Client: What are the two sequences?

Consultant: The target is a bacterial UBP-type domain-containing protein, or possibly one domain of it: MATECKHIEQAGNPEPRTNGCEECLKMGAQWVHLRRCLECGHVGCCDSSPNKHATKHFHQTKHPVVQSFEPGETWVWCFEDRIFMEDRPEQGDSARI

The starting binder is a nanobody: QVQLQQSGGGLVQAGGSLRLSCAASGRILSRFAMGWFRQAPGKEREFVGGIDRIGGRTTYADSVRGRFTISRDDAKATVYLQMNSLKPEDTAVYYCATGLDSYVNTDVSTYYIWGQGTQVTVSS

The two are predicted to dock like this:
Amino acid sequence: MATECKHIEQAGNPEPRTNGCEECLKMGAQWVHLRRCLECGHVGCCDSSPNKHATKHFHQTKHPVVQSFEPGETWVWCFEDRIFMEDRPEQGDSARI
Amino acid sequence: QVQLQQSGGGLVQAGGSLRLSCAASGRILSRFAMGWFRQAPGKEREFVGGIDRIGGRTTYADSVRGRFTISRDDAKATVYLQMNSLKPEDTAVYYCATGLDSYVNTDVSTYYIWGQGTQVTVSS
């Protein structure tokens, strides 16, 4: 049973650093959907976007977990373990280190 | 962690048909678009077609347009690739895959969750 991803369990809940894709805002580019890095709060654009900043952020930092930053969506993705979950374990538990 | 389970495939004569299935675990199909790719020996993995999350909009590579049809059954969390009028050049391992978005992308690098692959062999 693929029961758990330690990265998701240990992920934080950082404030989003920007209200849009951080890199796209600086360069004046467009995005389709947004992801929030659960390690540092980076907000990056999805892989359907021209620039794919969320995935680039993972490759640059190795921060493994993003959460959808779209209204009404709570799912998370772990790039390292390649696991998708609709909801994190209870919020705050992962921040209790 | 198998999140896409493929079935179908096999050996078929040229001009024949096959249907491939790709069963998704969890809510993958309700959240993301699904793509089909294939890889012939000695070649790179190439886009075959895909279906958006909502509305059933489909996209196909030129080499298969009009012969292959993609559909989805949300109740079974399964996407199908119906392959008609098969040709020897369609021989390949076929993969279903998804990225993290609602729309089909033809760029293989945007796909992170892959099925295990299904061999299709078309004899002349």

Client: Where does the nanobody sit?

Consultant: It covers strand residues of the target, including Arg35, Trp77 and Phe84, and nearby loop residues such as Asp47, Ser48, Trp75 and Glu86. In the binder's CDR1 loop, Arg27 and Arg31 form salt bridges with Glu86, while Ile28 and Phe32 rest on Phe84. In its CDR3, Leu100, Tyr112 and Ile113 gather around Trp77, and Asp101 hydrogen-bonds to Ser48. Numbering runs sequentially along each chain and follows no antibody scheme.

All structures here are computed, and every statement about binding comes from a prediction, not a measurement. Each trial mutates the binder and is compared with the baseline, the best design up to that point.

Client: The first trial changes arginine 31 to tyrosine, arginine 57 to threonine and serine 102 to arginine. What happens?

Consultant: This design is expected to be a stronger binder, and it becomes the baseline. Arg31 lay against the target's Trp75 and paired with Glu86. Tyrosine gives up the salt bridge but spreads over Glu73, Trp75 and Phe84, a largely aromatic patch that should suit a ring. In CDR3, Ser102 only grazed the target's His33, whereas arginine lies against it and reaches the negative charge of Glu73. Position 57, in CDR2, has no lasting contact either way. The mutations come together, so none can take the credit alone.

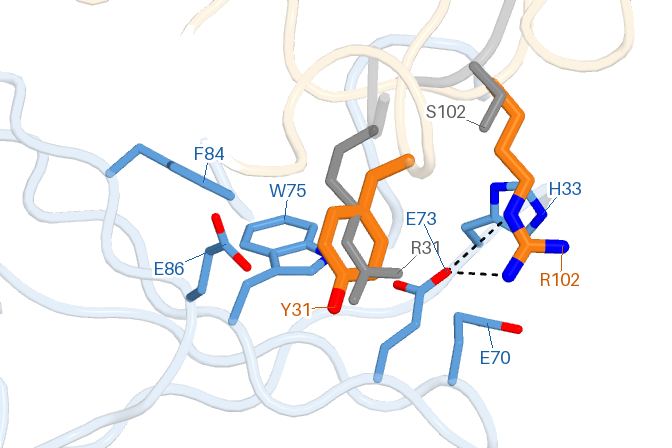
Arginine 31 to tyrosine and serine 102 to arginine, with old side chains in gray, new ones in orange and target residues, including His33, Glu73, Trp75 and Phe84, in blue. Each close-up shows one of several predicted models, with close polar atoms joined by dashes; the text goes by what most predictions agree on, which may be fewer bonds.

Client: What about aspartate 101 to serine?

Consultant: A weaker binder is expected. In the baseline, Asp101 forms a salt bridge with the target's Arg35, touches Cys46 and hydrogen-bonds to both the backbone and side chain of Ser48. With serine, the nanobody has no reliable placement. A short, neutral side chain probably cannot replace a carboxylate that pairs with a positive charge and accepts hydrogen bonds at once.

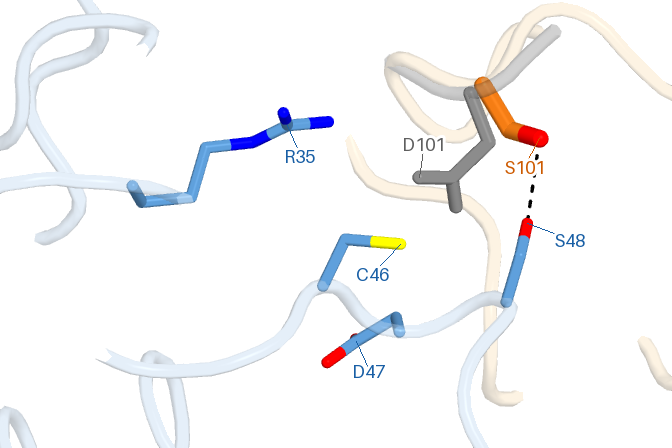
Aspartate 101 to serine, shown with the target's Arg35, Cys46, Asp47 and Ser48.

Client: And tyrosine 31 to lysine?

Consultant: The prediction is a weaker binder, so tyrosine stays. Its ring covers the target's Glu73, Trp75 and Phe84, while the lysine variant cannot be positioned with confidence. A positive charge might seem attractive near glutamates, but I infer that a flat surface against the aromatic residues matters more here.

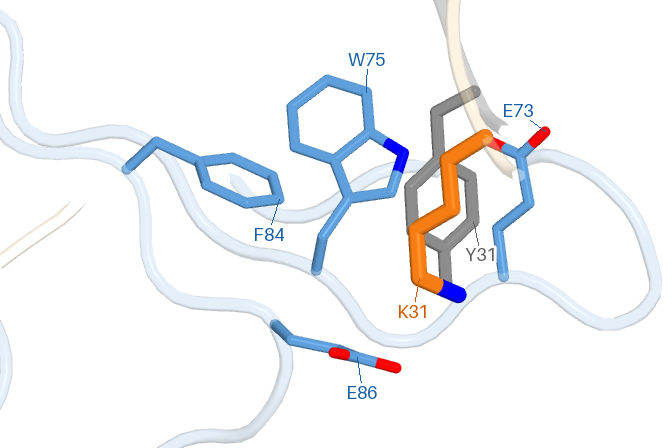
Tyrosine 31 to lysine, near the target's Glu73, Trp75, Phe84 and Glu86.

Client: How does asparagine 105 to leucine fare?

Consultant: It is expected to be a stronger binder, and Leu105 joins the baseline. Asparagine at this CDR3 position hardly reached the target's Asp47 and Ser48, but leucine settles against both. Polar residues have carbon atoms too, and leucine may cover these without bringing an amide that needs hydrogen-bond partners. Its neighbours also adjust: the binder's Leu100 gains contact with Trp75, and Asp101 moves against Asp47 despite their like charges, while Tyr112 no longer rests on Asp47.

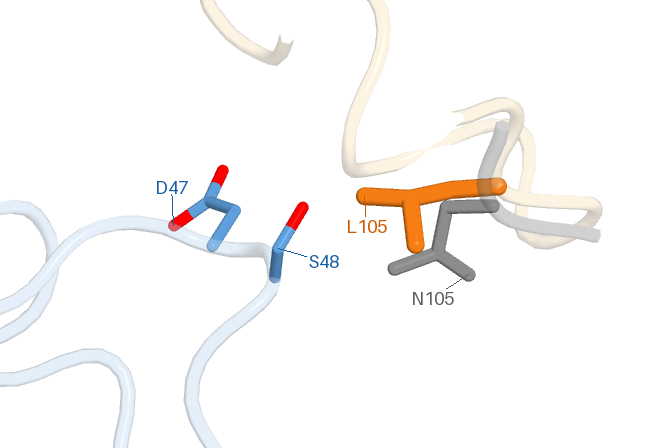
Asparagine 105 to leucine, beside the target's Asp47 and Ser48.

Client: What does tyrosine 112 to glutamine do?

Consultant: That gives what is expected to be a weaker binder. Tyr112 hydrogen-bonds to the target's Asp47 and Thr55 and lays its ring against Trp77 and Phe79. Glutamine keeps Asp47 and Trp77 and adds hydrogen bonds to Arg82, but loses Thr55 and Phe79. The recently gained contacts of the binder's Leu100 and Asp101 also disappear. Extra hydrogen bonding apparently does not make up for the missing ring.

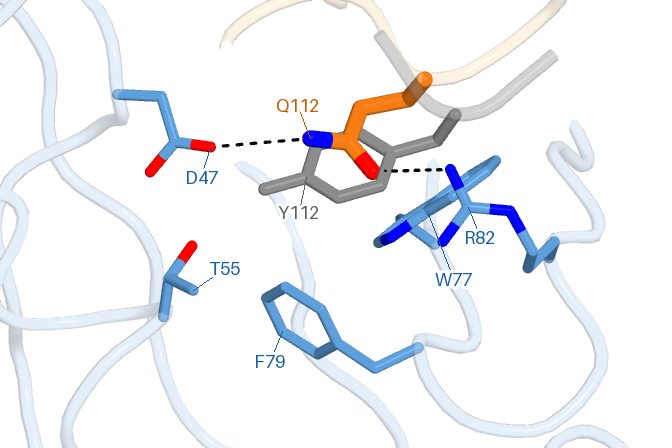
Tyrosine 112 to glutamine, among the target's Asp47, Thr55, Trp77, Phe79 and Arg82.

Client: Suppose we change tyrosine 31 to serine.

Consultant: Expect a weaker binder. Where tyrosine spans the target's Glu73, Trp75 and Phe84, serine holds no stable contact. It retains a hydroxyl, but presumably lacks the reach and surface to use this patch.

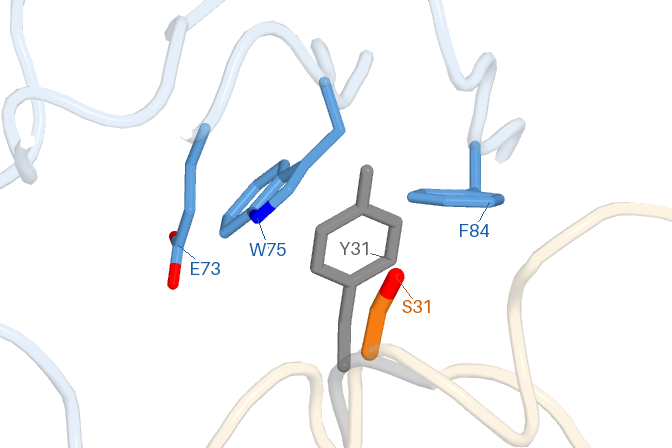
Tyrosine 31 to serine, with the target's Glu73, Trp75 and Phe84.

Client: And threonine 110 to methionine?

Consultant: This variant is predicted to be a weaker binder, so the baseline keeps threonine. Thr110, in CDR3, touches the target's Asp47. Methionine does too, and extends to Lys52. The contacts don't explain the decline, though a flexible, nonpolar chain may be a poor match for these charged neighbours.

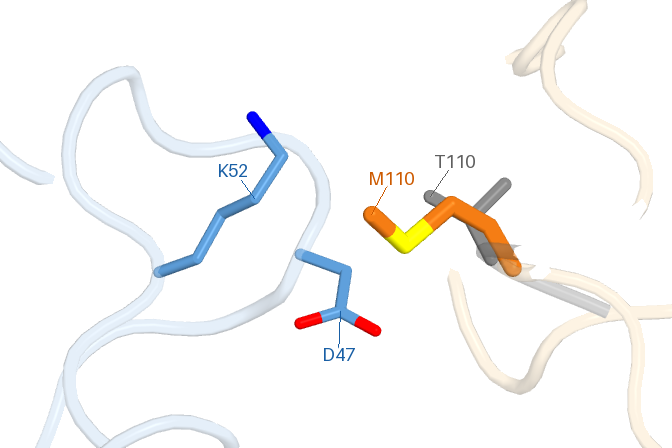
Threonine 110 to methionine, near the target's Asp47 and Lys52.

Client: What comes of aspartate 101 to glutamate?

Consultant: A stronger binder is expected, and Glu101 is carried forward. In the current baseline, Asp101 hydrogen-bonds to Ser48 and to the target's backbone at Asp47 and Ser48, but it no longer has its earlier salt bridge to Arg35. Glutamate keeps those hydrogen bonds, restores the bridge and touches Cys46. Its extra methylene probably lets it reach Arg35 and the loop together, even though the like charge of Asp47 remains close.

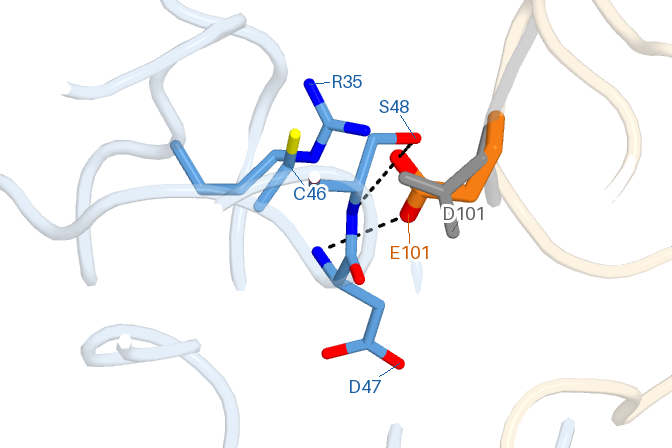
Aspartate 101 to glutamate, shown with the target's Arg35, Cys46, Asp47 and Ser48.

Client: What about tyrosine 31 to valine, tyrosine 112 to histidine and isoleucine 113 to methionine together?

Consultant: The combination is expected to be a much weaker binder. In this baseline, Tyr31 also touches and hydrogen-bonds to the target's Glu86, Tyr112 hydrogen-bonds to Asp47, and both Tyr112 and Ile113 lean on Trp77. No dependable arrangement emerges for the variant. Shrinking both tyrosines could loosen CDR1 and CDR3 at once, but the blame cannot be divided among the mutations.

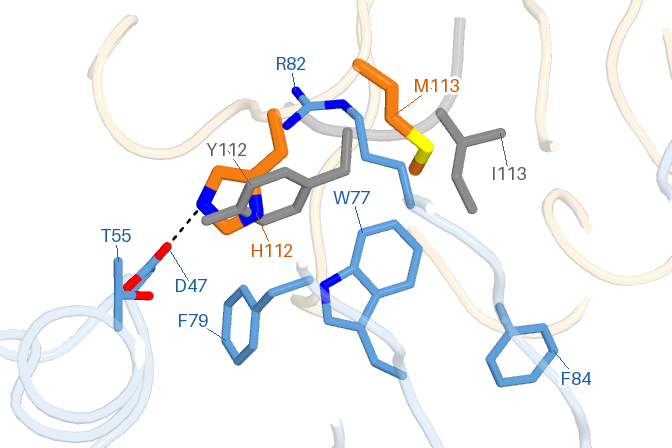
Tyrosine 112 to histidine and isoleucine 113 to methionine, with target residues including Asp47, Trp77, Phe79 and Phe84.

Client: And tyrosine 31 to threonine, tyrosine 103 to leucine and isoleucine 113 to alanine?

Consultant: Here too the expectation is a far weaker binder, with its position on the target uncertain. The mutations remove the ring over the target's Trp75 and Phe84, replace the ring on Val32 and cut back a side chain on Trp77. Lost packing surface is a plausible cause, although only position 31 has been varied by itself.

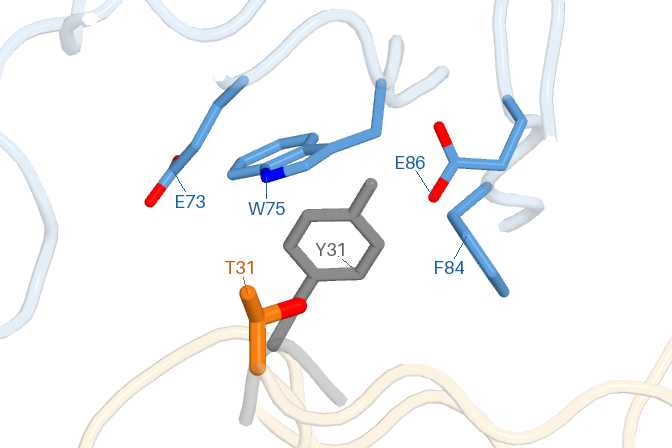
Tyrosine 31 to threonine, near the target's Glu73, Trp75, Phe84 and Glu86.

Client: What does serine 30 to arginine do?

Consultant: It is expected to bind about as strongly as the baseline, which keeps serine. Ser30, in CDR1, has no persistent contact, while arginine forms a salt bridge with the target's Glu86. That residue already has the binder's Arg27 and Tyr31 as partners, so another may add little.

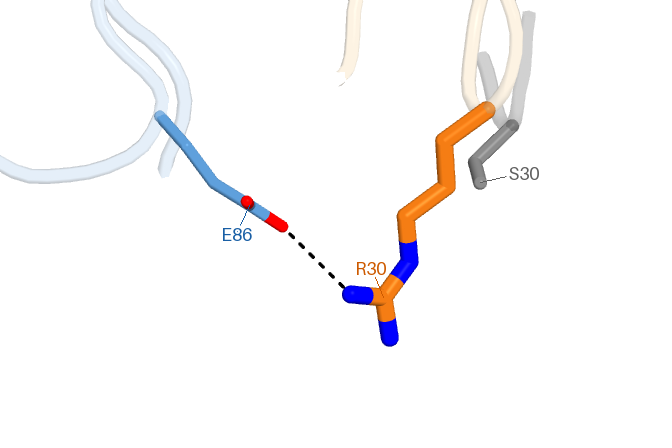
Serine 30 to arginine, with the target's Glu86.

Client: How about glutamate 101 to glycine?

Consultant: That is predicted to be a much weaker binder, and it finds no convincing fit on the target. Glycine has no side chain to pair with the target's Arg35 or to hydrogen-bond with the loop at Asp47 and Ser48. It may also make CDR3 more flexible.

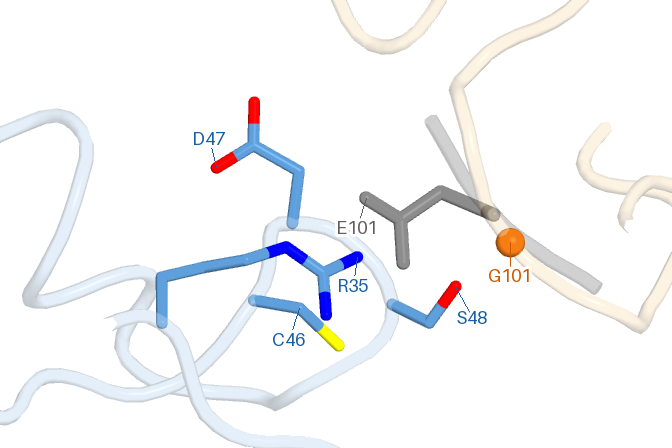
Glutamate 101 to glycine, shown with the target's Arg35, Cys46, Asp47 and Ser48.

Client: What if we combine glutamate 101 to leucine, arginine 102 to glycine and tyrosine 103 to tryptophan?

Consultant: A far weaker binder is expected. These neighbours in CDR3 supplied salt bridges to the target's Arg35 and Glu73, along with packing on His33 and Val32. The variant removes both charges and enlarges the ring, and its placement is unresolved. This trial alone cannot say which mutation matters most.

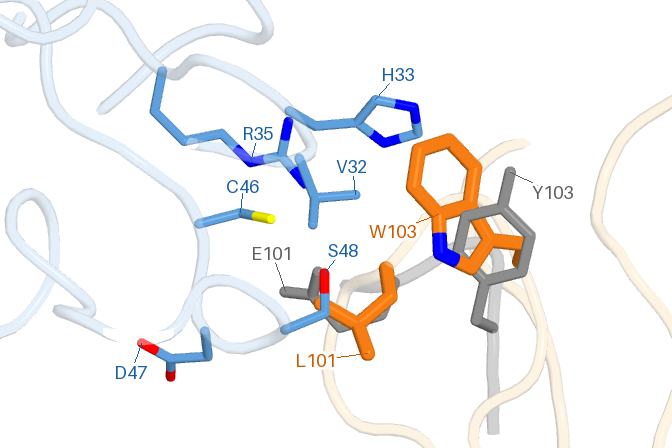
Glutamate 101 to leucine and tyrosine 103 to tryptophan, with target residues including Val32, His33, Arg35 and Ser48.

Client: And glutamate 101 to leucine by itself?

Consultant: It is also expected to be a much weaker binder, again without a trustworthy position. Leucine offers bulk, but can form neither the salt bridge to the target's Arg35 nor the side-chain hydrogen bonds to the loop. Together with serine and glycine, it suggests that this spot needs a carboxylate. This mutation could account for the previous result, which leaves the effects of Gly102 and Trp103 unknown.

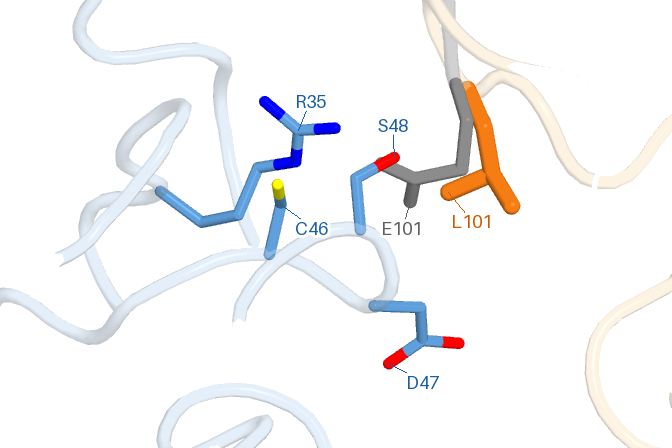
Glutamate 101 to leucine, with the variant laid onto the earlier design's pose beside the target's Arg35, Cys46, Asp47 and Ser48.

Client: What happens with phenylalanine 32 to isoleucine?

Consultant: The variant is expected to be a far weaker binder. Isoleucine still touches the target's Trp75 and Phe84, as phenylalanine did, but the nanobody shifts, and its Tyr31 loses its packing against Trp75, Phe84 and Glu86. The flat ring of Phe32 seems to hold CDR1 where its neighbour can engage, which a branched hydrophobic side chain does not achieve.

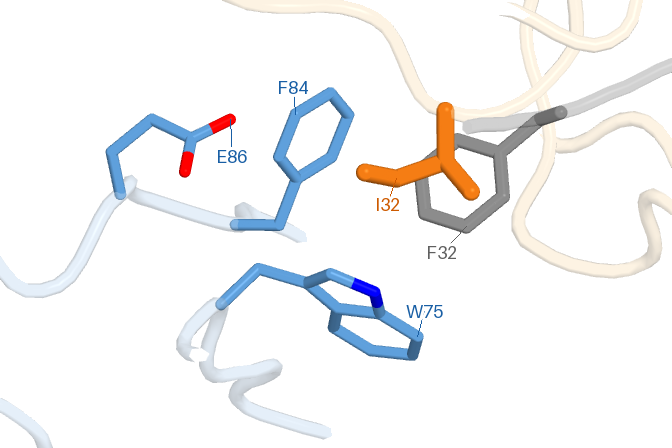
Phenylalanine 32 to isoleucine, near the target's Trp75, Phe84 and Glu86.

Client: And isoleucine 28 to valine, phenylalanine 32 to proline and tyrosine 112 to aspartate?

Consultant: The prediction is a much weaker binder, with no settled way of docking. Ile28 and Phe32 both covered the target's Phe84, and both become smaller. Aspartate at 112 removes the ring from Trp77 and would put a negative charge near Asp47, which tyrosine hydrogen-bonded. Any of these could contribute.

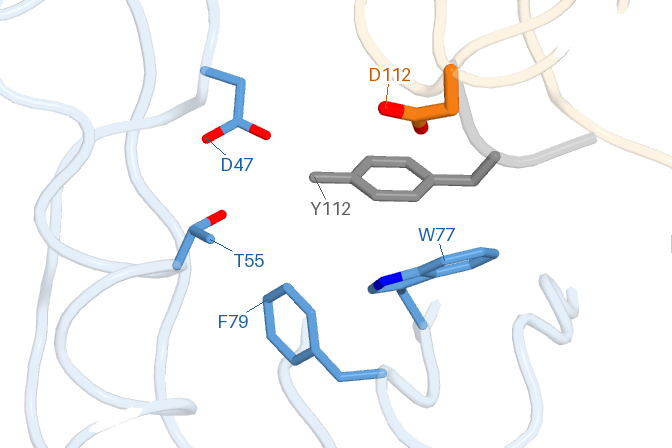
Tyrosine 112 to aspartate, among the target's Asp47, Thr55, Trp77 and Phe79.

Client: How does arginine 27 to proline fare?

Consultant: It is expected to be a stronger binder, and it becomes the baseline. Proline still touches the target's Glu86 but gives up arginine's salt bridge. Elsewhere, the binder's Tyr112 regains a backbone hydrogen bond to Arg82, and Tyr31 leaves Glu73. These contacts do not clearly explain the gain. Proline restricts the backbone, so it may steady CDR1 in a useful shape.

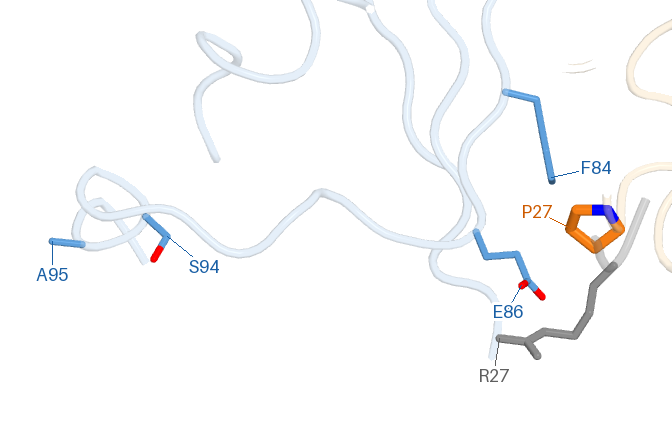
Arginine 27 to proline, with the target's Phe84, Glu86, Ser94 and Ala95.

Client: Which design is best overall?

Consultant: That one, which carries Pro27, Tyr31, Thr57, Glu101, Arg102 and Leu105. It is expected to be a much stronger binder than the starting nanobody, and its interface is predicted with confidence.

Its sequence is: QVQLQQSGGGLVQAGGSLRLSCAASGPILSYFAMGWFRQAPGKEREFVGGIDRIGGTTTYADSVRGRFTISRDDAKATVYLQMNSLKPEDTAVYYCATGLERYVLTDVSTYYIWGQGTQVTVSS

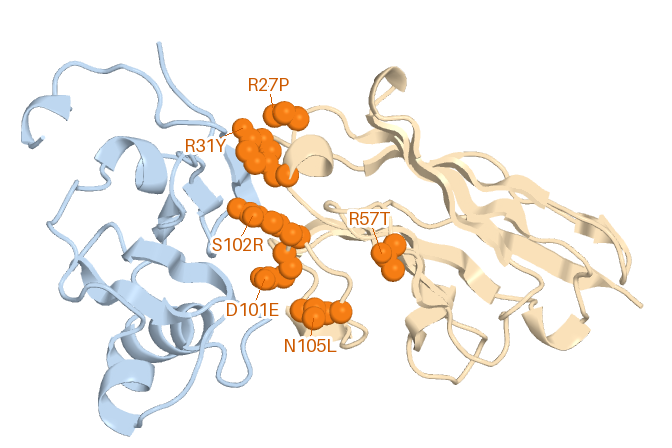
The whole final complex, with the target in pale blue, the binder in pale orange and the side chains that differ from the start as orange spheres.

Client: So what does this target want from a binder?

Consultant: The predictions favor aromatic rings on its aromatic patches. The binder's Tyr31 and Phe32 cover the target's Trp75 and Phe84, with Ile28 alongside. Tyr112 lies on Trp77 and Phe79 while hydrogen-bonding to Asp47 and Thr55, and Leu100 and Ile113 add nonpolar contact with Trp77.

They also favor a carboxylate at binder position 101, preferably glutamate, to link the target's Arg35 with the loop at Asp47 and Ser48. Leucine at 105 suits that loop's surface, and proline is preferred to arginine at 27. Arg102 pairs with the target's Glu73, though its own contribution is never isolated.

The modelled results argue against replacing the rings at 31, 32 or 112 with nonaromatic side chains, neutralizing 101, or putting methionine at 110. They also give little reason to add salt bridges to the target's Glu86, where a new one brings no predicted gain and both original ones are absent from the best design.